Q: The target is the methylated-DNA-[protein]-cysteine S-methyltransferase DNA binding domain-containing protein from Thermoprotei.

Target sequence: MLCFELDAEGNLKLLTGEEIIKKCVSEALYALLQIIPTGKVTTYSDLSRVLHIHPRAVAKILSRNMEPIAIPCHRVVRSNGDLGGYTLNGENRRNFKSKLLALEGVSLLGDAKVRKESFINLSKELLLFKPFKKV

Starting binder: QKYFEPINALILNAKSMRKDRKFYARLMLKAYKRGDAKAARRISKAYNKFFIRRFKELYAKRYQ

Backbone model:
């Protein structure tokens, strides 16, 4: 089902009714996480902006992820580089998030802050997959 | 004529790659448990190359 259209800036534009948007937003969020390369991160703010939803909604959807690592919610951090939370089996597993990011090649200051070189711009990454335009 | 909007194609391609993501997750969890940073880095880099190639292949099939 067609839920969103990508605009020229790489932001998602809603194409469907409110109820369909609720179902599609979670799927879109999980799909967006998967284009984040290993060794890189994005931010709650970047996801909030691209999906046009509040950062609290982003955090809630991420906390409901039933396929950790495979759906890489661990690659979402705060804009200042703080890791934020990471929920696994209802527990805060921030140390697991930190070590997993390091193993994937993310640059960490101590075990706590992601350095700038590990950030991607999600809108720019999304444009790499924009289809050829019709002639 | 029919074509997919980029984000819907992204969602469908991501769903198509579910087994690949689970395989990656299994390998990374093993590397995590044994503390093998070199293996983890190799798996991570290999998966990035594989992901880019596979995702583009799936995209091309939709927009032949």
């Amino acid at each position: 089902m067609l839920c969103f259209e990508l605009d020229a800036e790489g932001n998602l534009k809603l194409l469907t009714g409110e109820e369909i948007i609720k179902k599609c937003v979670s799927e879109a969020l999980y799909a967006l996480l998967q284009i984040i390369p290993t060794g890189k991160v994005t931010t709650y703010s970047d996801l909030s902006r691209v999906l046009h939803i509040h950062p609290r909604a982003v955090a809630k959807i991420l906390s409901r992820n039933m396929e950790p690592i495979a759906i890489p919610c661990h690659r979402v951090v705060r804009s200042n580089g703080d890791l934020g939370g990471y929920t696994l089996n209802g527990e805060n597993r921030r140390n697991f998030k930190s070590k997993l990011l390091a193993l994937e090649g993310v640059s960490l200051l101590g075990d706590a802050k992601v350095r700038k070189e590990s950030f991607i711009n999600l809108s720019k990454e999304l444009l790499l997959f924009k289809p050829f335009k019709k002639v | 004529q029919k074509y997919f909007e980029p984000i819907n194609a992204l969602i469908l391609n991501a769903k198509s790659m579910r087994k690949d993501r689970k395989f990656y997750a299994r390998l990374m969890l093993k590397a995590y448990k044994r503390g093998d940073a070199k293996a983890a880095r190799r798996i991570s880099k290999a998966y990035n190359k594989f992901f880019i190639r596979r995702f583009k292949e799936l995209y091309a099939k939709r927009y032949q």

A: Every structure and outcome here is a computer prediction, not a laboratory measurement.

Q: In the first trial, is it true that K22→R would leave binding unaffected? The binder's K22 only grazes target E67 and A70.

A: Yes, predicted binding is essentially unaffected. Arginine forms a salt bridge with E67, but such pairs often gain little in water. The starting binder remains the running best.

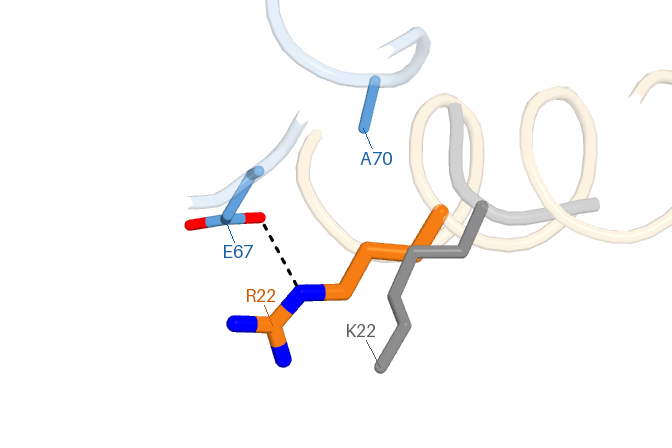
K22→R near target E67 and A70, with the old side chain gray, the new one orange and target residues blue. In every panel, a dashed line is a polar contact in that particular model; the text follows the consensus of the predictions, so the two can differ.

Q: Binder R41 rests against target G105. Does R41→K hold the target more firmly than the running best does?

A: No, just as firmly in the model. Lysine keeps the charge but only brushes target L103, and binder K15 loses its salt bridge to target E27. Neither original contact seems essential.

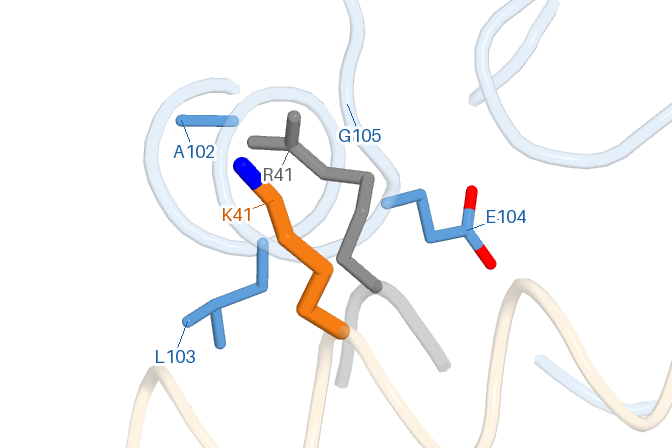
R41→K near target A102, L103, E104 and G105.

Q: Binder R21 lies against target Q34 and A70, hydrogen bonding to Q34 and the A70 backbone. Would R21→V make binding worse or better?

A: Neither, as predicted. Valine cannot make those bonds and scarcely reaches either residue, so they probably contribute little.

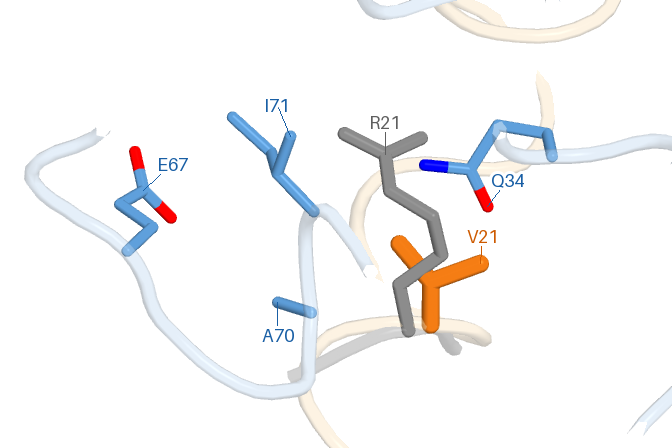
R21→V near target Q34, E67, A70 and I71.

Q: Binder L29 touches target I69, and binder Y63 touches target P131. Would L29→M/Y63→W outcompete the running best?

A: Plausibly not; they are modelled as evenly matched. Methionine reaches target F96 as well as I69, tryptophan stays on P131, and binder F4 and N8 gain contacts, all without evident benefit.

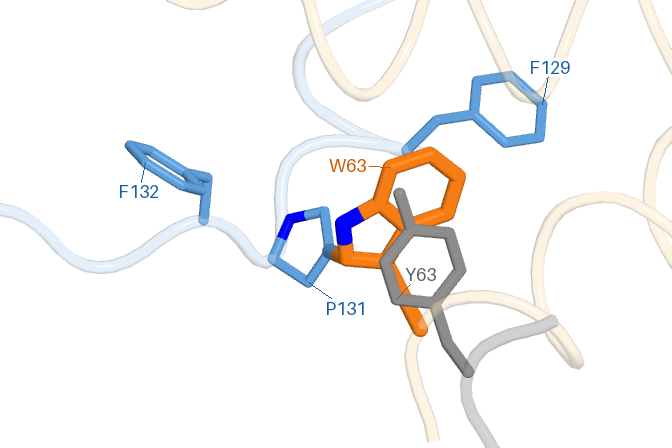
Y63→W near target F129, P131 and F132, with the old binder laid onto the new pose.

Q: Would K22→R/L29→F leave binding unaffected? Binder K22 skims target E67 and A70, while L29 leans on target I69.

A: Yes, the prediction is about level. The salt bridge to E67 reappears, and phenylalanine covers target I69 and F96. More hydrophobic bulk at binder position 29 seems to buy nothing.

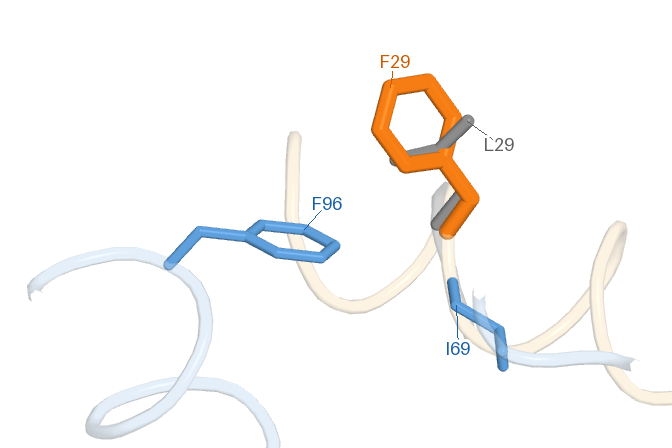
L29→F near target I69 and F96.

Q: I'm curious whether L29→M/R41→K binds more firmly. The old side chains meet target I69 and G105, respectively.

A: No, just as firmly by prediction. Methionine again adds target F96, and lysine hardly reaches target L103, as in their earlier trials.

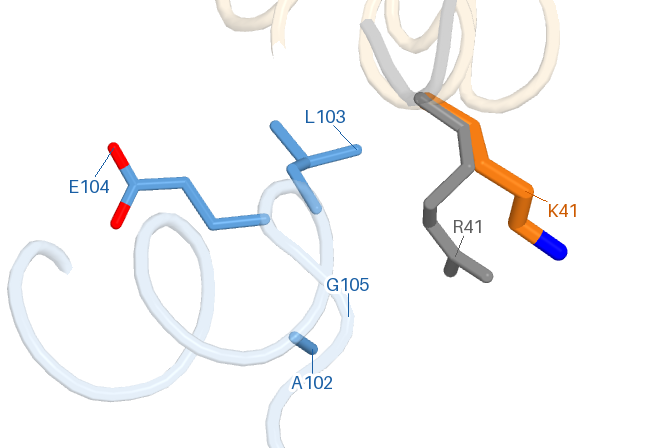
R41→K near target A102, L103, E104 and G105.

Q: Binder E5 has no steady contact, and R41 sits on target G105. Hypothetically, is E5→I/R41→Q worse or better?

A: Neither, in the model. Isoleucine finds target L126, while glutamine only grazes target A102 and L103. Binder position 41 apparently needs no positive charge in this pose.

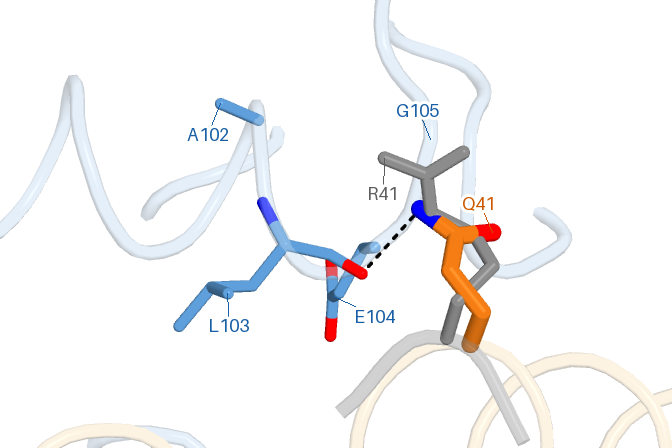
R41→Q near target A102, L103, E104 and G105.

Q: Would R21→K/A40→E outcompete the running best? Binder R21 hydrogen bonds to target Q34 and A70, and A40 nestles against target L103.

A: No, it is predicted to lose by a wide margin. No reliable pose emerges, so there are no contacts to read. Since position 21 tolerates valine, I suspect the glutamate, which would put a charge against hydrophobic L103, but this trial cannot separate the two.

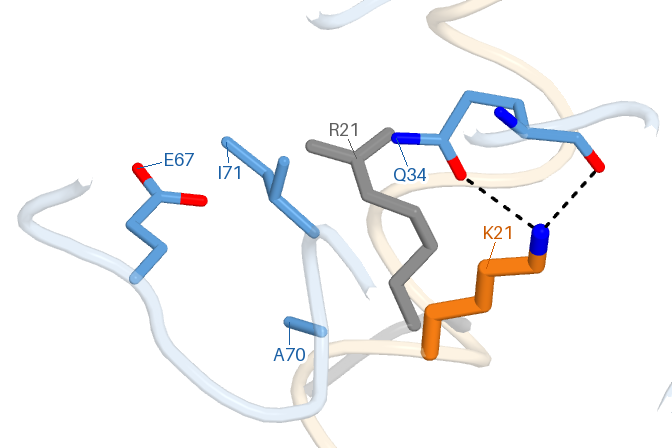
R21→K, with target Q34, E67, A70 and I71 drawn.

Q: Binder I7 has no lasting contact with the target. Is it true that I7→L leaves binding unaffected?

A: Yes, essentially, in the prediction. Leucine reaches target L32, but this rearrangement of a hydrophobic side chain may be too small to matter.

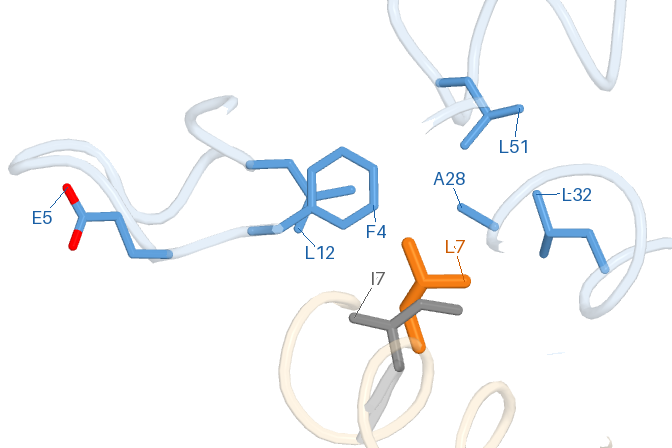
I7→L near target F4, E5, L12, A28, L32 and L51.

Q: Does E5→R/R21→Q hold the target more firmly? Binder E5 lacks a steady partner, whereas R21 bonds to target Q34 and A70.

A: No, computed binding is about equal. The new arginine finds no partner either. Glutamine still touches both target residues and keeps the hydrogen bond to Q34, though not the one to A70.

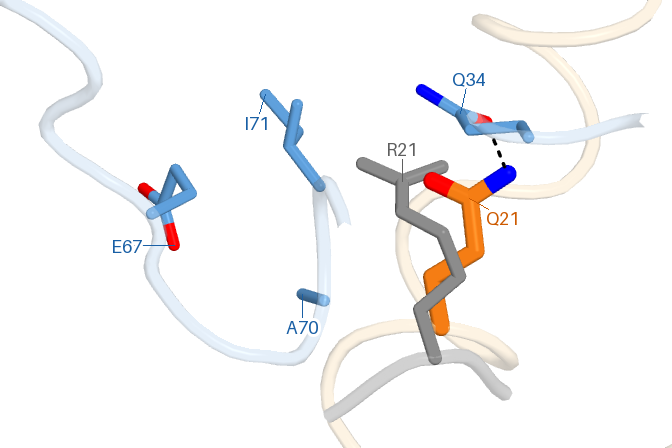
R21→Q near target Q34, E67, A70 and I71.

Q: Binder L29 lies against target I69. Would L29→E make binding worse or better?

A: Better, by prediction, and it becomes the running best. Glutamate hardly touches I69, and the pose shifts. Binder M28 now meets I69, binder P6 reaches target L126, and binder R21 leaves target Q34 to replace binder R18 in a salt bridge with target E67. The gain may come from this reseating, since glutamate's own contacts don't explain it.

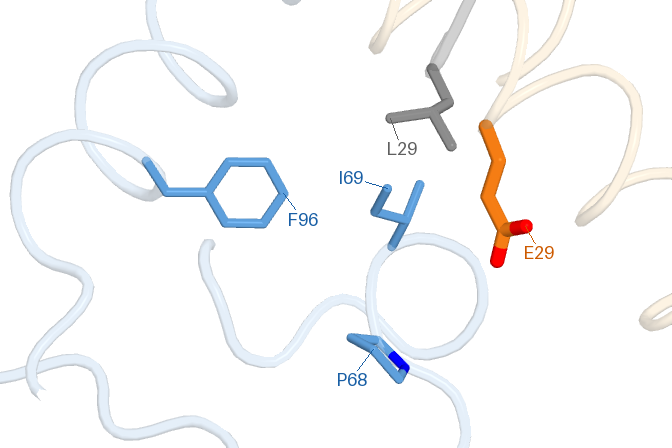
L29→E near target P68, I69 and F96.

Q: On that new background, binder N8 just brushes target F4. Would N8→W outcompete the running best?

A: No, it is expected to lose. Tryptophan reaches target L14, while binder P6 loses target F132. The large ring may fit awkwardly, but the contacts give no clear cause.

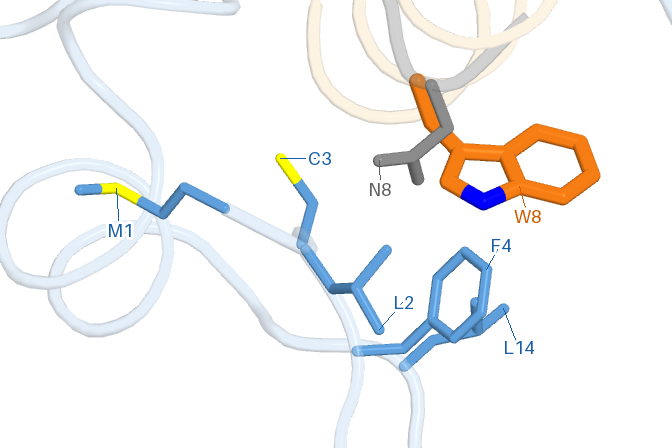
N8→W near target M1, L2, C3, F4 and L14.

Q: Binder R21 now pairs with target E67 and touches A70 and I71, while binder Y47 hydrogen bonds to target Q34. Would R21→F/Y47→L leave binding unaffected?

A: No, predicted binding drops. Phenylalanine settles on Q34, and leucine makes no steady contact. Losing both polar links may outweigh a new hydrogen bond from binder S44 to target R75, though neither substitution can be blamed alone.

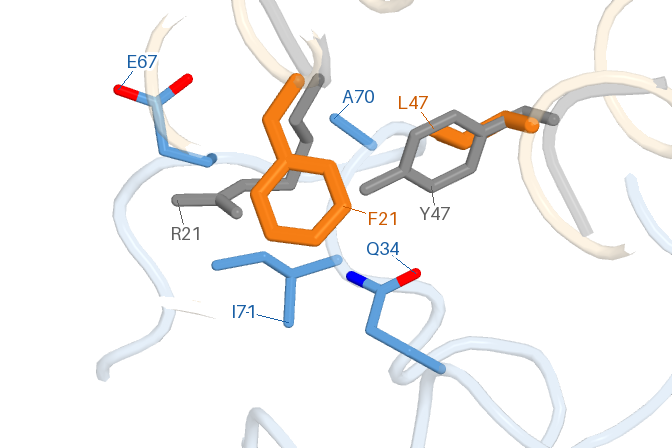
R21→F/Y47→L near target Q34, E67, A70 and I71.

Q: Binder L10 rests on target I35. Does L10→Y leave the target bound more firmly?

A: No, far less firmly in the model. Tyrosine touches target I35, L126 and F129, but binder P6 loses target L126 and F132. Its ring and hydroxyl probably crowd a hydrophobic spot better suited to leucine.

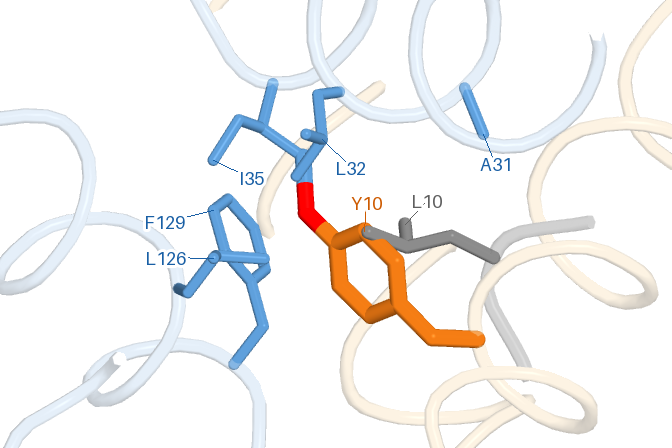
L10→Y near target A31, L32, I35, L126 and F129.

Q: Binder A14 grazes target A31 and Q34, and A40 now has no steady contact. Is A14→F/A40→V worse or better?

A: Better, as predicted, so both substitutions join L29→E in the running best. Phenylalanine spreads over target Y30, A31, Q34 and I71, and valine meets target L103 and E104. Binder R41 also gains a hydrogen bond to the target A102 backbone. Both new side chains plausibly fill space that alanine leaves empty, though their shares of the gain are unknown.

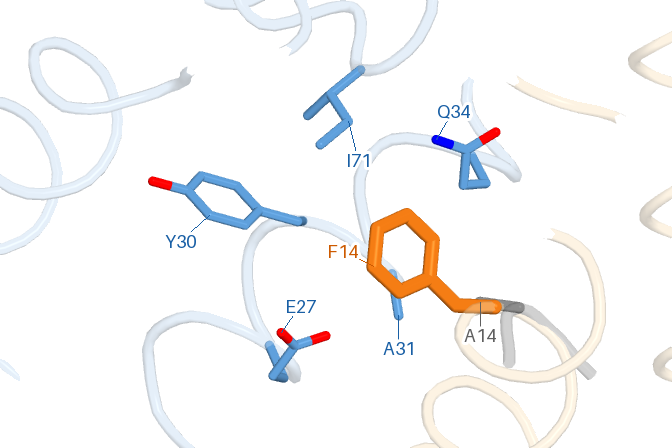
A14→F near target E27, Y30, A31, Q34 and I71.

Q: Would K15→R/Y59→L outcompete the running best? Binder K15 scarcely touches target E27, and Y59 lies along target F129, K130 and P131.

A: Plausibly not; the predictions are evenly matched. Arginine forms a salt bridge with E27 and touches target M1, while leucine keeps F129 and P131 but loses K130. The effects may be small or may cancel.

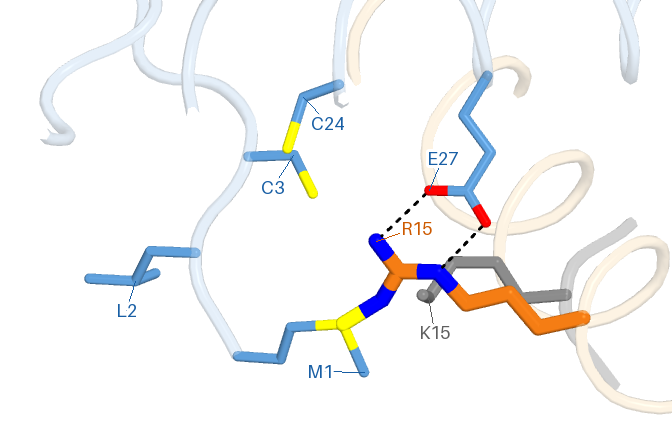
K15→R near target M1, L2, C3, C24 and E27.

Q: Binder A60 only skims target P131. Is it true that A60→Y leaves binding unaffected?

A: Yes, essentially, in the model. Tyrosine lies against P131 and hydrogen bonds to the target F129 backbone, perhaps too peripherally to help.

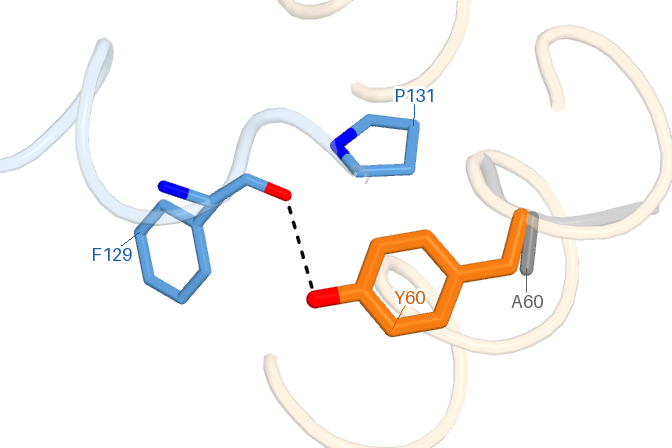
A60→Y near target F129 and P131.

Q: Which design is best overall?

A: The one carrying A14→F/L29→E/A40→V. It is predicted to bind far better than the starting binder, with a confidently modelled interface.

Final binder: QKYFEPINALILNFKSMRKDRKFYARLMEKAYKRGDAKAVRRISKAYNKFFIRRFKELYAKRYQ

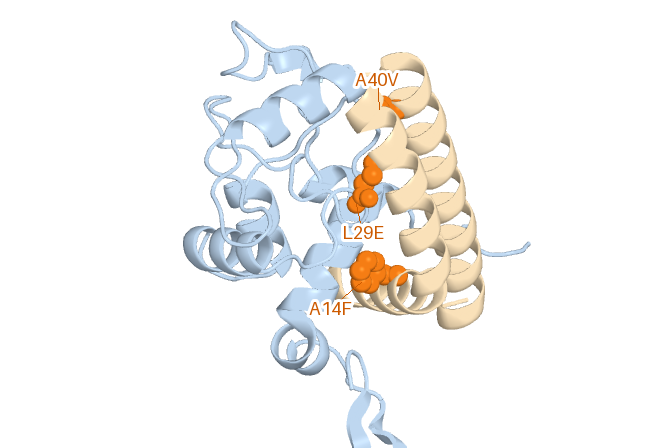
The final complex, with the target pale blue, the binder pale orange and side chains that differ from the start as orange spheres.

Q: What does this target want from a binder?

A: The predictions favor well-fitted hydrophobic side chains on both binder helices. On the first, I7, L10 and I11 cover target A28 and L32, with aromatic F14 spanning target Y30, A31, Q34 and I71. Binder Y32, A37 and a compact V40 gather around target L103. Further along the second helix, F51, I52, F55 and Y59 follow target I35, F129 and P131, though these placements are largely untested.

Polar links complete the modelled interface: binder R21 pairs with target E67, and binder R41, S44 and N48 hydrogen bond around target L103, T38 and Q34, respectively. At binder position 29, glutamate is favored over hydrophobic residues, apparently through a change of pose.

The predictions argue against tryptophan at binder position 8 and tyrosine at 10, and less certainly against glutamate at 40 or giving up R21 and Y47 together. Extra salt bridges and peripheral contacts bring little predicted gain.